The target is an ABC-type glycine betaine transport system substrate-binding domain-containing protein from Enterobacterales.

Target sequence: MRLTSRLLGLLSATLLFTASVHAAPLILATKSFTEQHILSALTVQYLQKKGFQVQPQTNIATVISRNAMINKQVDMTWEYTGTSLIIFNHIKERMTPEQSYETVKRLDAKHGLVWLKPADMNNTYAFAMQRKRAEDEHINTMTF

Starting nanobody, numbered sequentially along its chain: EVQLVESGGGLVQAGGSLRLSCVASGISIFSYFAAWYRQPPGNERDWVATIEDGVTDYADSVKGRFTVSRDNAKNTLYLQMNSLEPEDTATYYCWDAMKAIWGQGTLVTVSS

Co-folded model of the target and the binder:
């Protein structure tokens, strides 16, 4: 009598659970002054309630933060529209806060950045994100 | 309302020095990102220097001669200008990132 081993069928369920790949934390560059730290804390709380992991990096200089976002090393920051308008986009004309925001939003889109403005804030500064990360995480509004 | 007021401009001979000041009224401190620009007569406004949190940067034409600094206790931005050349003749403006505002300017004239 041939004994055929039928026990091999019980070993097929080595579940190769790929460990759940958690999305990398959203990296929030925060400048060194108090208003930036306050905005960072509010942003972290808001996004954590939405189910995101957020890692603030503090004391990040403006030019470094800009370059890091363009190079995908930082995902987001609170930035003054005047800084992007004048320093990064070289616009020399005086503009109203509203004109500055809309101009910066249009120009920075060419660098792979998106600007989001909470409804309750004026146009002197707003939230900037790296576009690919904003798209991947489905972030297209900020409501505090 | 916040205003920036530049001072310290004037007539100076080539090789001389001036120190410009920019005082912000109505707000306690410059943002950590501020700049000096200059507008030579008949020309566009050009970048001179930036300062953020002690990190400074300069246009090549002024590097080694000009120094930007900040005194937070006085709410004042400074530009120390040494070894002045006739090409440094311009109206000098300060700029603050937080409010996106310019000062009214101070004229520097460098005679040969």

All structures and binding outcomes here are computer predictions rather than measurements.

## Candidate 1

Q: In CDR3, the binder's Met98 rests against the target's Phe33 and Tyr80. What does M98R do?

A: Predicted binding is essentially unchanged, so the starting design remains the reference, the best design so far. Arg98 keeps the contact with Tyr80 but loses the one with Phe33. Its long stem can probably stand in for part of methionine's surface.

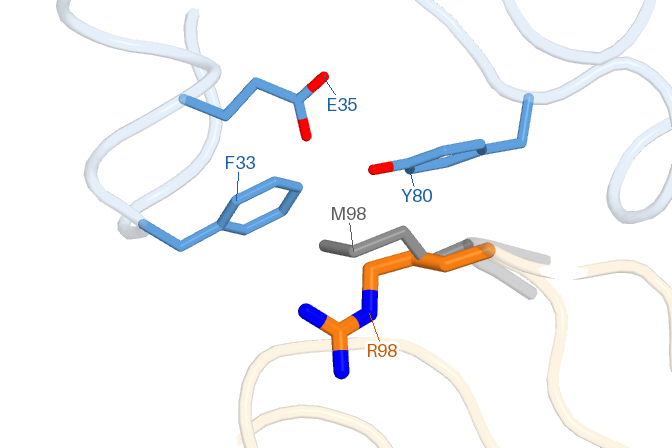
M98R beside the target's Phe33, Glu35 and Tyr80, with the old side chain gray, the new one orange and target residues blue. In every panel, a dashed line is a polar contact in that particular model; the description keeps to bonds found in a majority of the models.

## Candidate 2

Q: The binder's Phe33, in CDR1, lies against the target's Thr62, Thr83 and Ile87. How does F33Y+M98V fare, given that it also replaces the methionine touching the target's Phe33 and Tyr80?

A: Predicted binding is reduced, and no reliable pose emerges. The added hydroxyl may fit poorly, or valine may be too short, but the two effects cannot be separated.

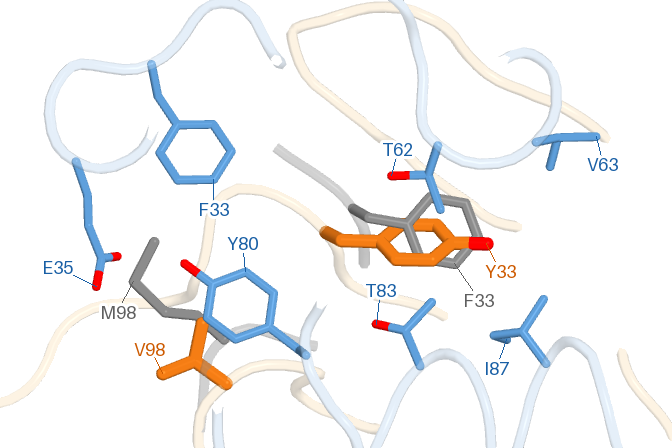
F33Y+M98V near the target's Phe33, Thr62, Tyr80, Thr83 and Ile87.

## Candidate 3

Q: In CDR2, the binder's Glu52 contacts the target's Ala61 and Thr62, hydrogen bonding to both the backbone and side chain of Thr62. What happens with E52K?

A: This is expected to be a weaker binder, and its placement is uncertain. Lysine reverses the charge and cannot accept hydrogen bonds as a carboxylate does, which may undo the link to Thr62.

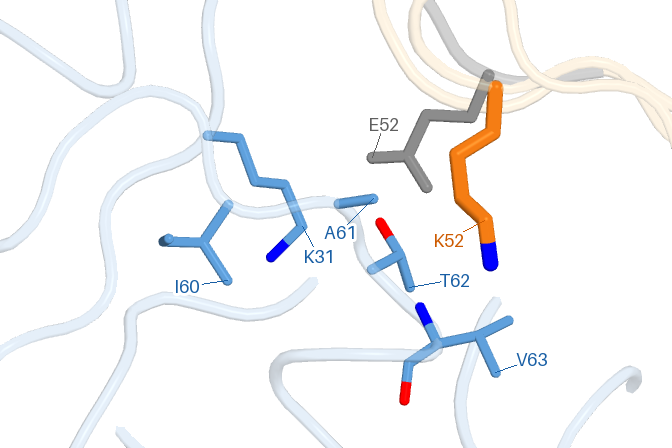
E52K, laid onto the reference's pose, near the target's Lys31, Ala61 and Thr62.

## Candidate 4

Q: Can a small, neutral side chain, through E52S, take over those bonds to the target's Thr62?

A: The substitution is predicted to weaken binding, leaving no dependable pose. Serine can hydrogen bond but is much shorter. Taken with lysine, it suggests that this site needs both glutamate's reach and its acceptor oxygens.

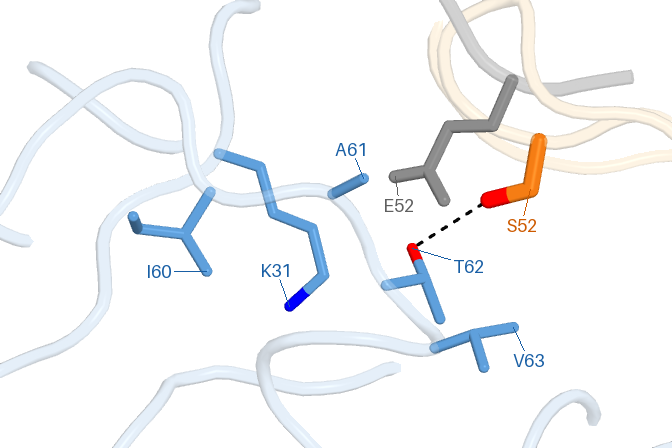
E52S near the target's Lys31, Ala61 and Thr62.

## Candidate 5

Q: The binder's Tyr32, in CDR1, leans on the target's Phe33, while Ala97 in CDR3 grazes the target's Tyr80 and Thr83. What comes of Y32W+A97D?

A: Predicted binding is reduced, and the complex cannot be modelled with confidence. A larger ring may be hard to accommodate, as may a charge so close to the target's surface. Either could be responsible.

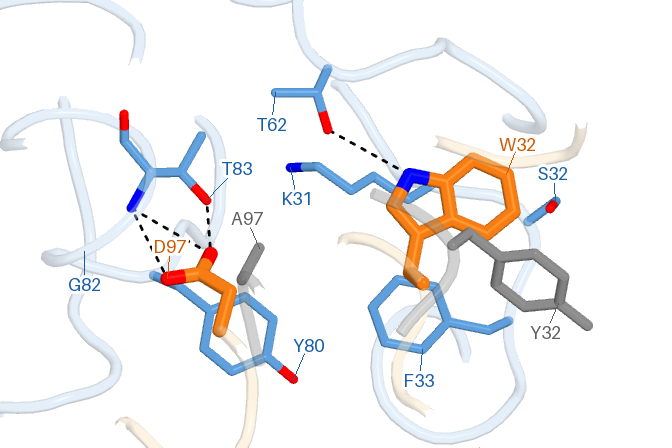
Y32W+A97D near the target's Phe33, Tyr80 and Thr83.

## Candidate 6

Q: What if Y32K alone replaces the binder's ring against the target's Phe33?

A: The candidate is expected to bind more weakly, with no well-defined pose. A flexible, charged lysine is probably a poor replacement for a flat aromatic surface.

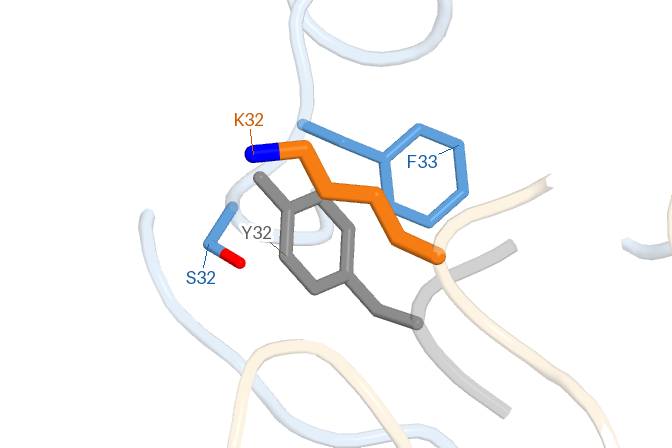
Y32K beside the target's Ser32 and Phe33.

## Candidate 7

Q: The binder's Ala100, in CDR3, makes no steady contact with the target. Does A100N matter?

A: Predicted binding is improved, and this candidate becomes the reference. Asn100 reaches the target's Gly82, in a helix. Glycine has no side chain, so it plausibly leaves room for a somewhat longer, polar residue to settle against the backbone.

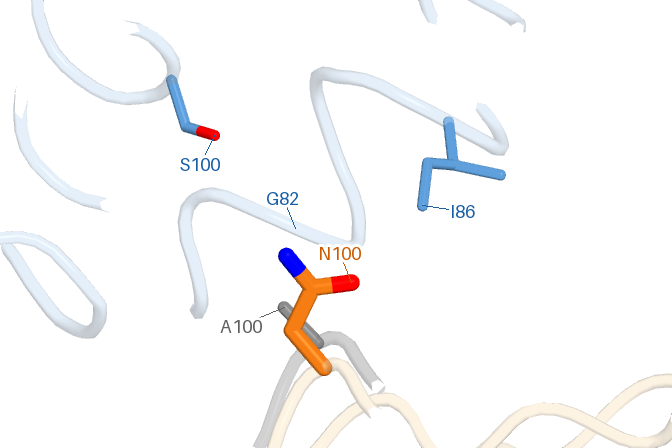
A100N near the target's Gly82, Ile86 and Ser100.

## Candidate 8

Q: The binder's Tyr32 now contacts the target's Lys31, Phe33 and Tyr80 and hydrogen bonds to Thr62 and Glu79. The binder's Phe33 meets the target's Val63, Thr83 and Ile87. What does Y32N+F33M do?

A: This is expected to be a much weaker binder, and no trustworthy pose is found. Removing two neighboring rings probably strips away much of CDR1's packing, though the share due to each is unknown.

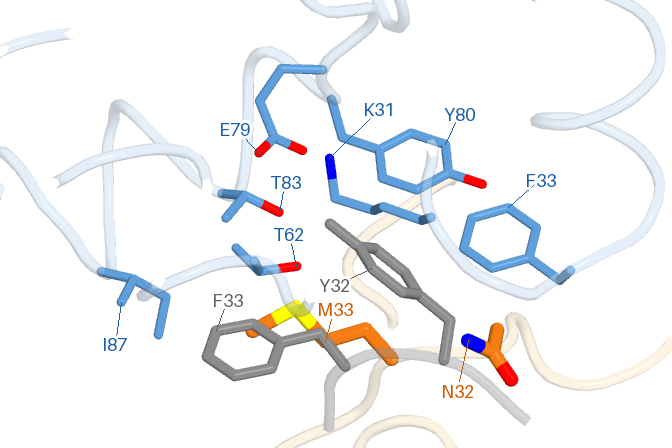
Y32N+F33M near the target's Lys31, Phe33, Glu79, Tyr80 and Ile87.

## Candidate 9

Q: The binder's Phe33 touches the target's Val63, Thr83 and Ile87, and Met98 touches the target's Phe33 and Tyr80. How does F33L+M98R compare with the reference?

A: The pair is predicted to strengthen binding and joins A100N in the new reference. Arg98 lies against both target rings, an arrangement that suits arginine's flat, charged tip. Leu33 touches only Thr83, and the binder's Tyr37 loses the target's Ile87, so the contacts do not readily explain the gain. M98R alone was neutral, but before A100N was present, so leucine cannot take sole credit.

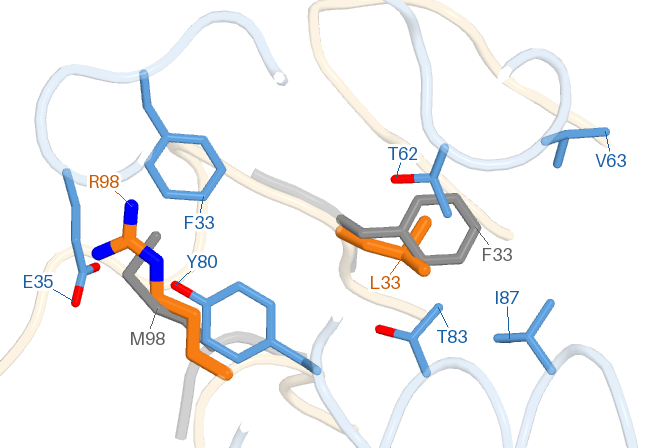
F33L+M98R near the target's Phe33, Glu35, Tyr80, Thr83 and Ile87.

## Candidate 10

Q: The binder's Leu33 rests on the target's Thr83, and Asp53 in CDR2 hydrogen bonds to the target's Ser32. What follows from L33F+D53N?

A: Predicted binding is reduced. The restored phenylalanine contacts Thr62, Thr83 and Ile87, but Asn53 only brushes Ser32. The binder's Tyr32 also loses a hydrogen bond to Thr83, and Arg98 parts from the target's Phe33. These losses appear to outweigh the extra packing, whichever substitution causes them.

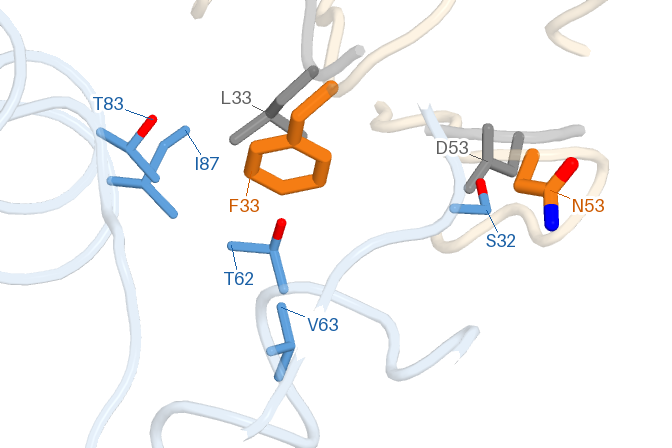
L33F+D53N near the target's Ser32, Thr62, Thr83 and Ile87.

## Candidate 11

Q: The binder's Tyr32 contacts the target's Lys31, Phe33 and Tyr80 and hydrogen bonds to Glu79 and Thr83. Arg98 shares the same two target rings. What is the effect of Y32S+R98A?

A: A weaker binder is expected. Ser32 retains only Phe33, Ala98 retains only Tyr80, and both of tyrosine's hydrogen bonds disappear. The short side chains probably leave this aromatic patch poorly covered.

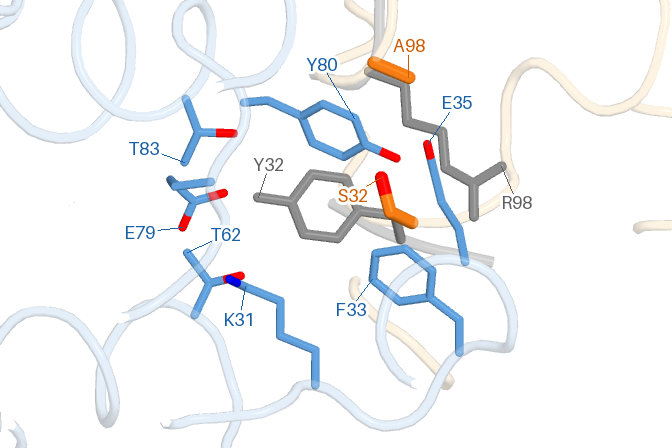
Y32S+R98A near the target's Lys31, Phe33, Glu79, Tyr80 and Thr83.

## Candidate 12

Q: The binder's Thr50, in CDR2, just reaches the target's Ile87, while Arg98 lies on the target's Phe33 and Tyr80. How does T50V+R98V turn out?

A: Predicted binding is greatly reduced. Val50 still only grazes Ile87, which the binder's Leu33 now contacts, and Val98 keeps Tyr80 but misses Phe33. Losing arginine's reach and charge may contribute, but these modest contact changes do not explain so large a drop.

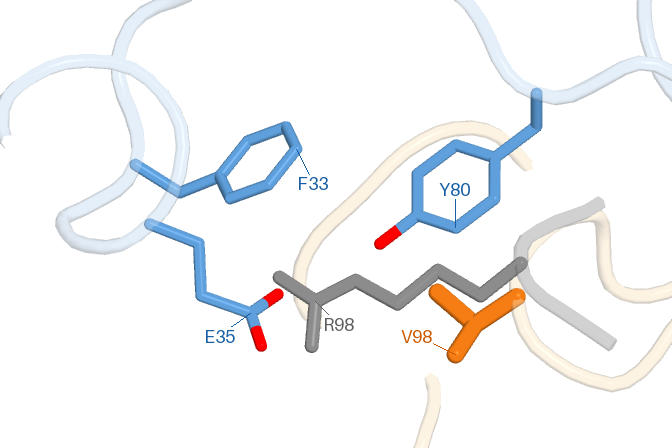
R98V near the target's Phe33, Glu35 and Tyr80.

## Candidate 13

Q: The binder's Ala97 lightly touches the target's Tyr80, Gly82 and Thr83, and Asn100 sits against Gly82. What does A97V+N100I bring?

A: The pair is predicted to weaken binding sharply, and the pose is unresolved. Both new side chains branch close to the backbone, so they may crowd the target's helix or distort CDR3.

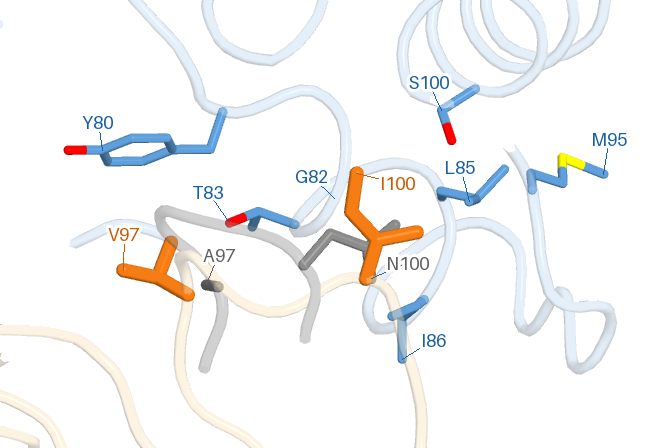
A97V+N100I near the target's Tyr80, Gly82, Thr83 and Ile86.

## Candidate 14

Q: What does A97D do on its own, where the binder's alanine skims the target's Tyr80, Gly82 and Thr83?

A: Predicted binding is reduced. Asp97 contacts Tyr80 and hydrogen bonds to Thr83, but its negative charge sits near the target's Glu79. Meanwhile the binder's Tyr32 loses its packing on Tyr80 and its bonds to Glu79 and Thr83. Repulsion and the disturbance of tyrosine likely cost more than aspartate adds.

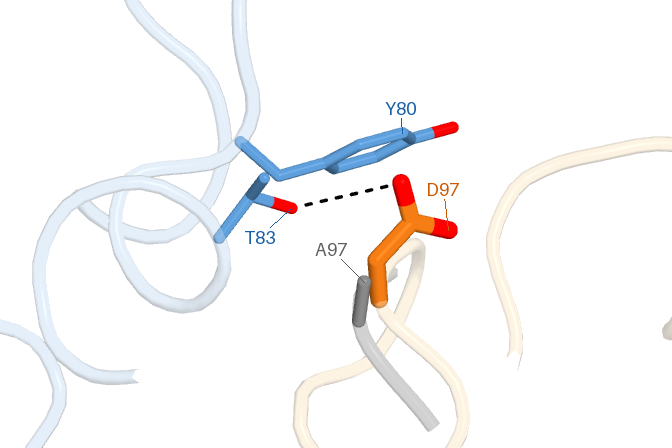
A97D beside the target's Tyr80 and Thr83.

## Candidate 15

Q: In CDR1, the binder's Ser31 brushes the target's Phe33, and Ala97 is just as lightly engaged with the target's Tyr80, Gly82 and Thr83. How does S31G+A97L fare?

A: This is expected to be a far weaker binder. Gly31 grazes the target's Ser32 and Phe33, while Leu97 presses on Thr83 and Ile87. The binder's Leu33 gains Thr62 and its Thr50 gains Ile87, but its Trp95 loses Gly82 and Ile87, and Asn100 loses Gly82. Leucine may wedge CDR3 away from the helix, although the glycine could also contribute.

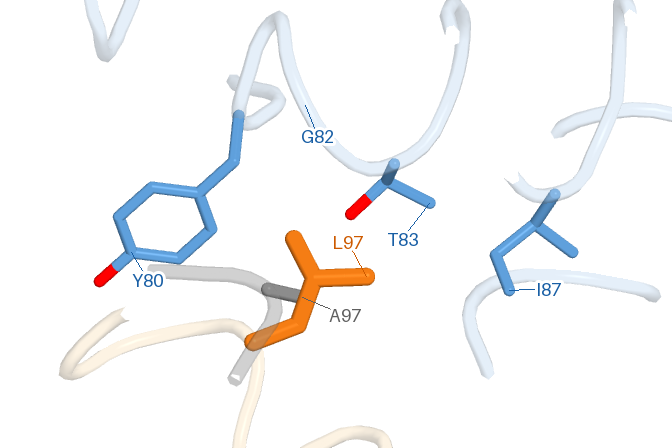
A97L near the target's Tyr80, Gly82, Thr83 and Ile87.

## Candidate 16

Q: The binder's Leu33 touches the target's Thr83, and Trp95 in CDR3 spans the target's Gly82, Thr83, Ile86 and Ile87. What results from L33P+W95F?

A: Predicted binding falls steeply, with no credible pose. Proline may disrupt the binder's backbone, and phenylalanine offers the helix less surface than tryptophan. Neither is tested alone.

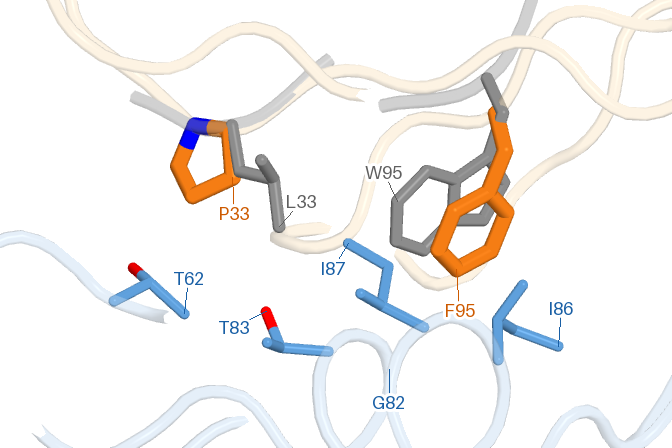
L33P+W95F near the target's Gly82, Thr83, Ile86 and Ile87.

## Candidate 17

Q: The binder's Gly54, in CDR2, has no lasting target contact, and Ala97 grazes the target's Tyr80, Gly82 and Thr83. What does G54S+A97G do?

A: Predicted binding is improved, making this the reference. Ser54 makes no steady contact either, and Gly97 only skims Tyr80 and Thr83. The binder's Tyr32 gains the target's Thr62, Leu33 shifts from Thr83 to Ile87, Tyr37 shifts from Ile86 to Ile87, and Trp95 loses Gly82. Removing a methyl group may let the surfaces settle together, but serine could also act through the shape of CDR2.

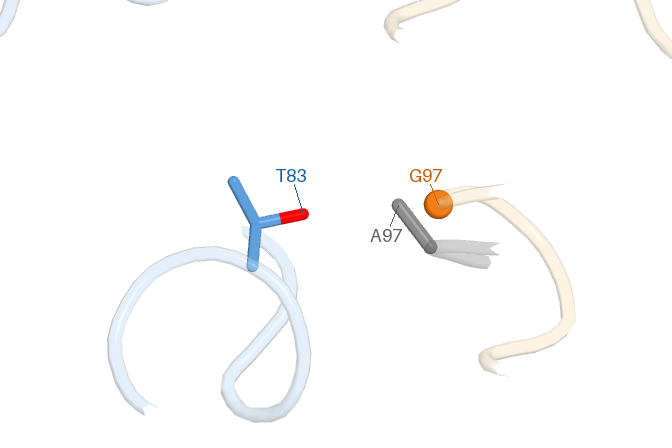
A97G beside the target's Thr83.

## What the target wants

The best design is candidate 17, carrying F33L+G54S+A97G+M98R+A100N. It is predicted to bind much more strongly than the starting nanobody, with moderate confidence in the modelled interface.

Final sequence: EVQLVESGGGLVQAGGSLRLSCVASGISIFSYLAAWYRQPPGNERDWVATIEDSVTDYADSVKGRFTVSRDNAKNTLYLQMNSLEPEDTATYYCWDGRKNIWGQGTLVTVSS

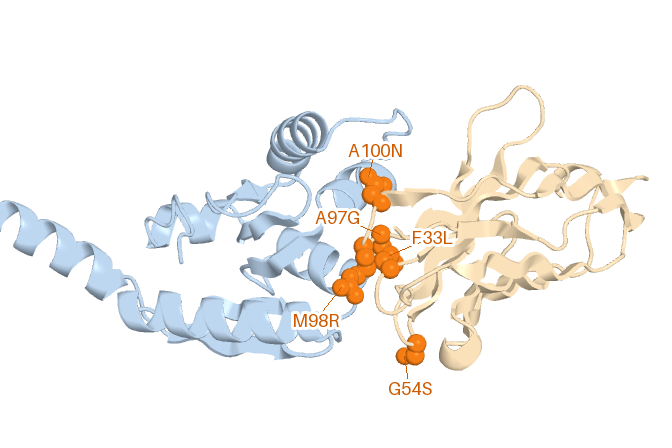
The whole final complex, with the target pale blue, the binder pale orange and side chains that differ from the start as orange spheres.

Around the target's Phe33 and Tyr80, the predictions favor large side chains that combine packing with polar bonds. The binder's Tyr32 touches both rings and hydrogen bonds to the target's Glu79 and Thr83. Arg98 also covers both, and in the final model adds a hydrogen bond to Tyr80 and a salt bridge to the target's Glu35.

Along the target's helix from Gly82 to Ile87, they favor hydrophobic cover from the binder's Trp95, supported by Leu33, Tyr37 and Trp102. Nearby, they prefer asparagine to alanine at binder position 100, and glycine or alanine at 97.

The favored polar contacts link the binder's Glu52 to the target's Thr62 and its Asp53 to the target's Ser32. The framework's Glu44 and Asp46 form salt bridges with the target's Lys92, though neither is varied here.

The predictions argue against replacing the binder's Tyr32 or Glu52, and against an acid at 97 near the target's Glu79. Less directly, since the evidence comes from paired substitutions, they disfavor bulk at 97 and short side chains at 98. Throughout, a new contact is worth judging by what it costs the neighboring residues.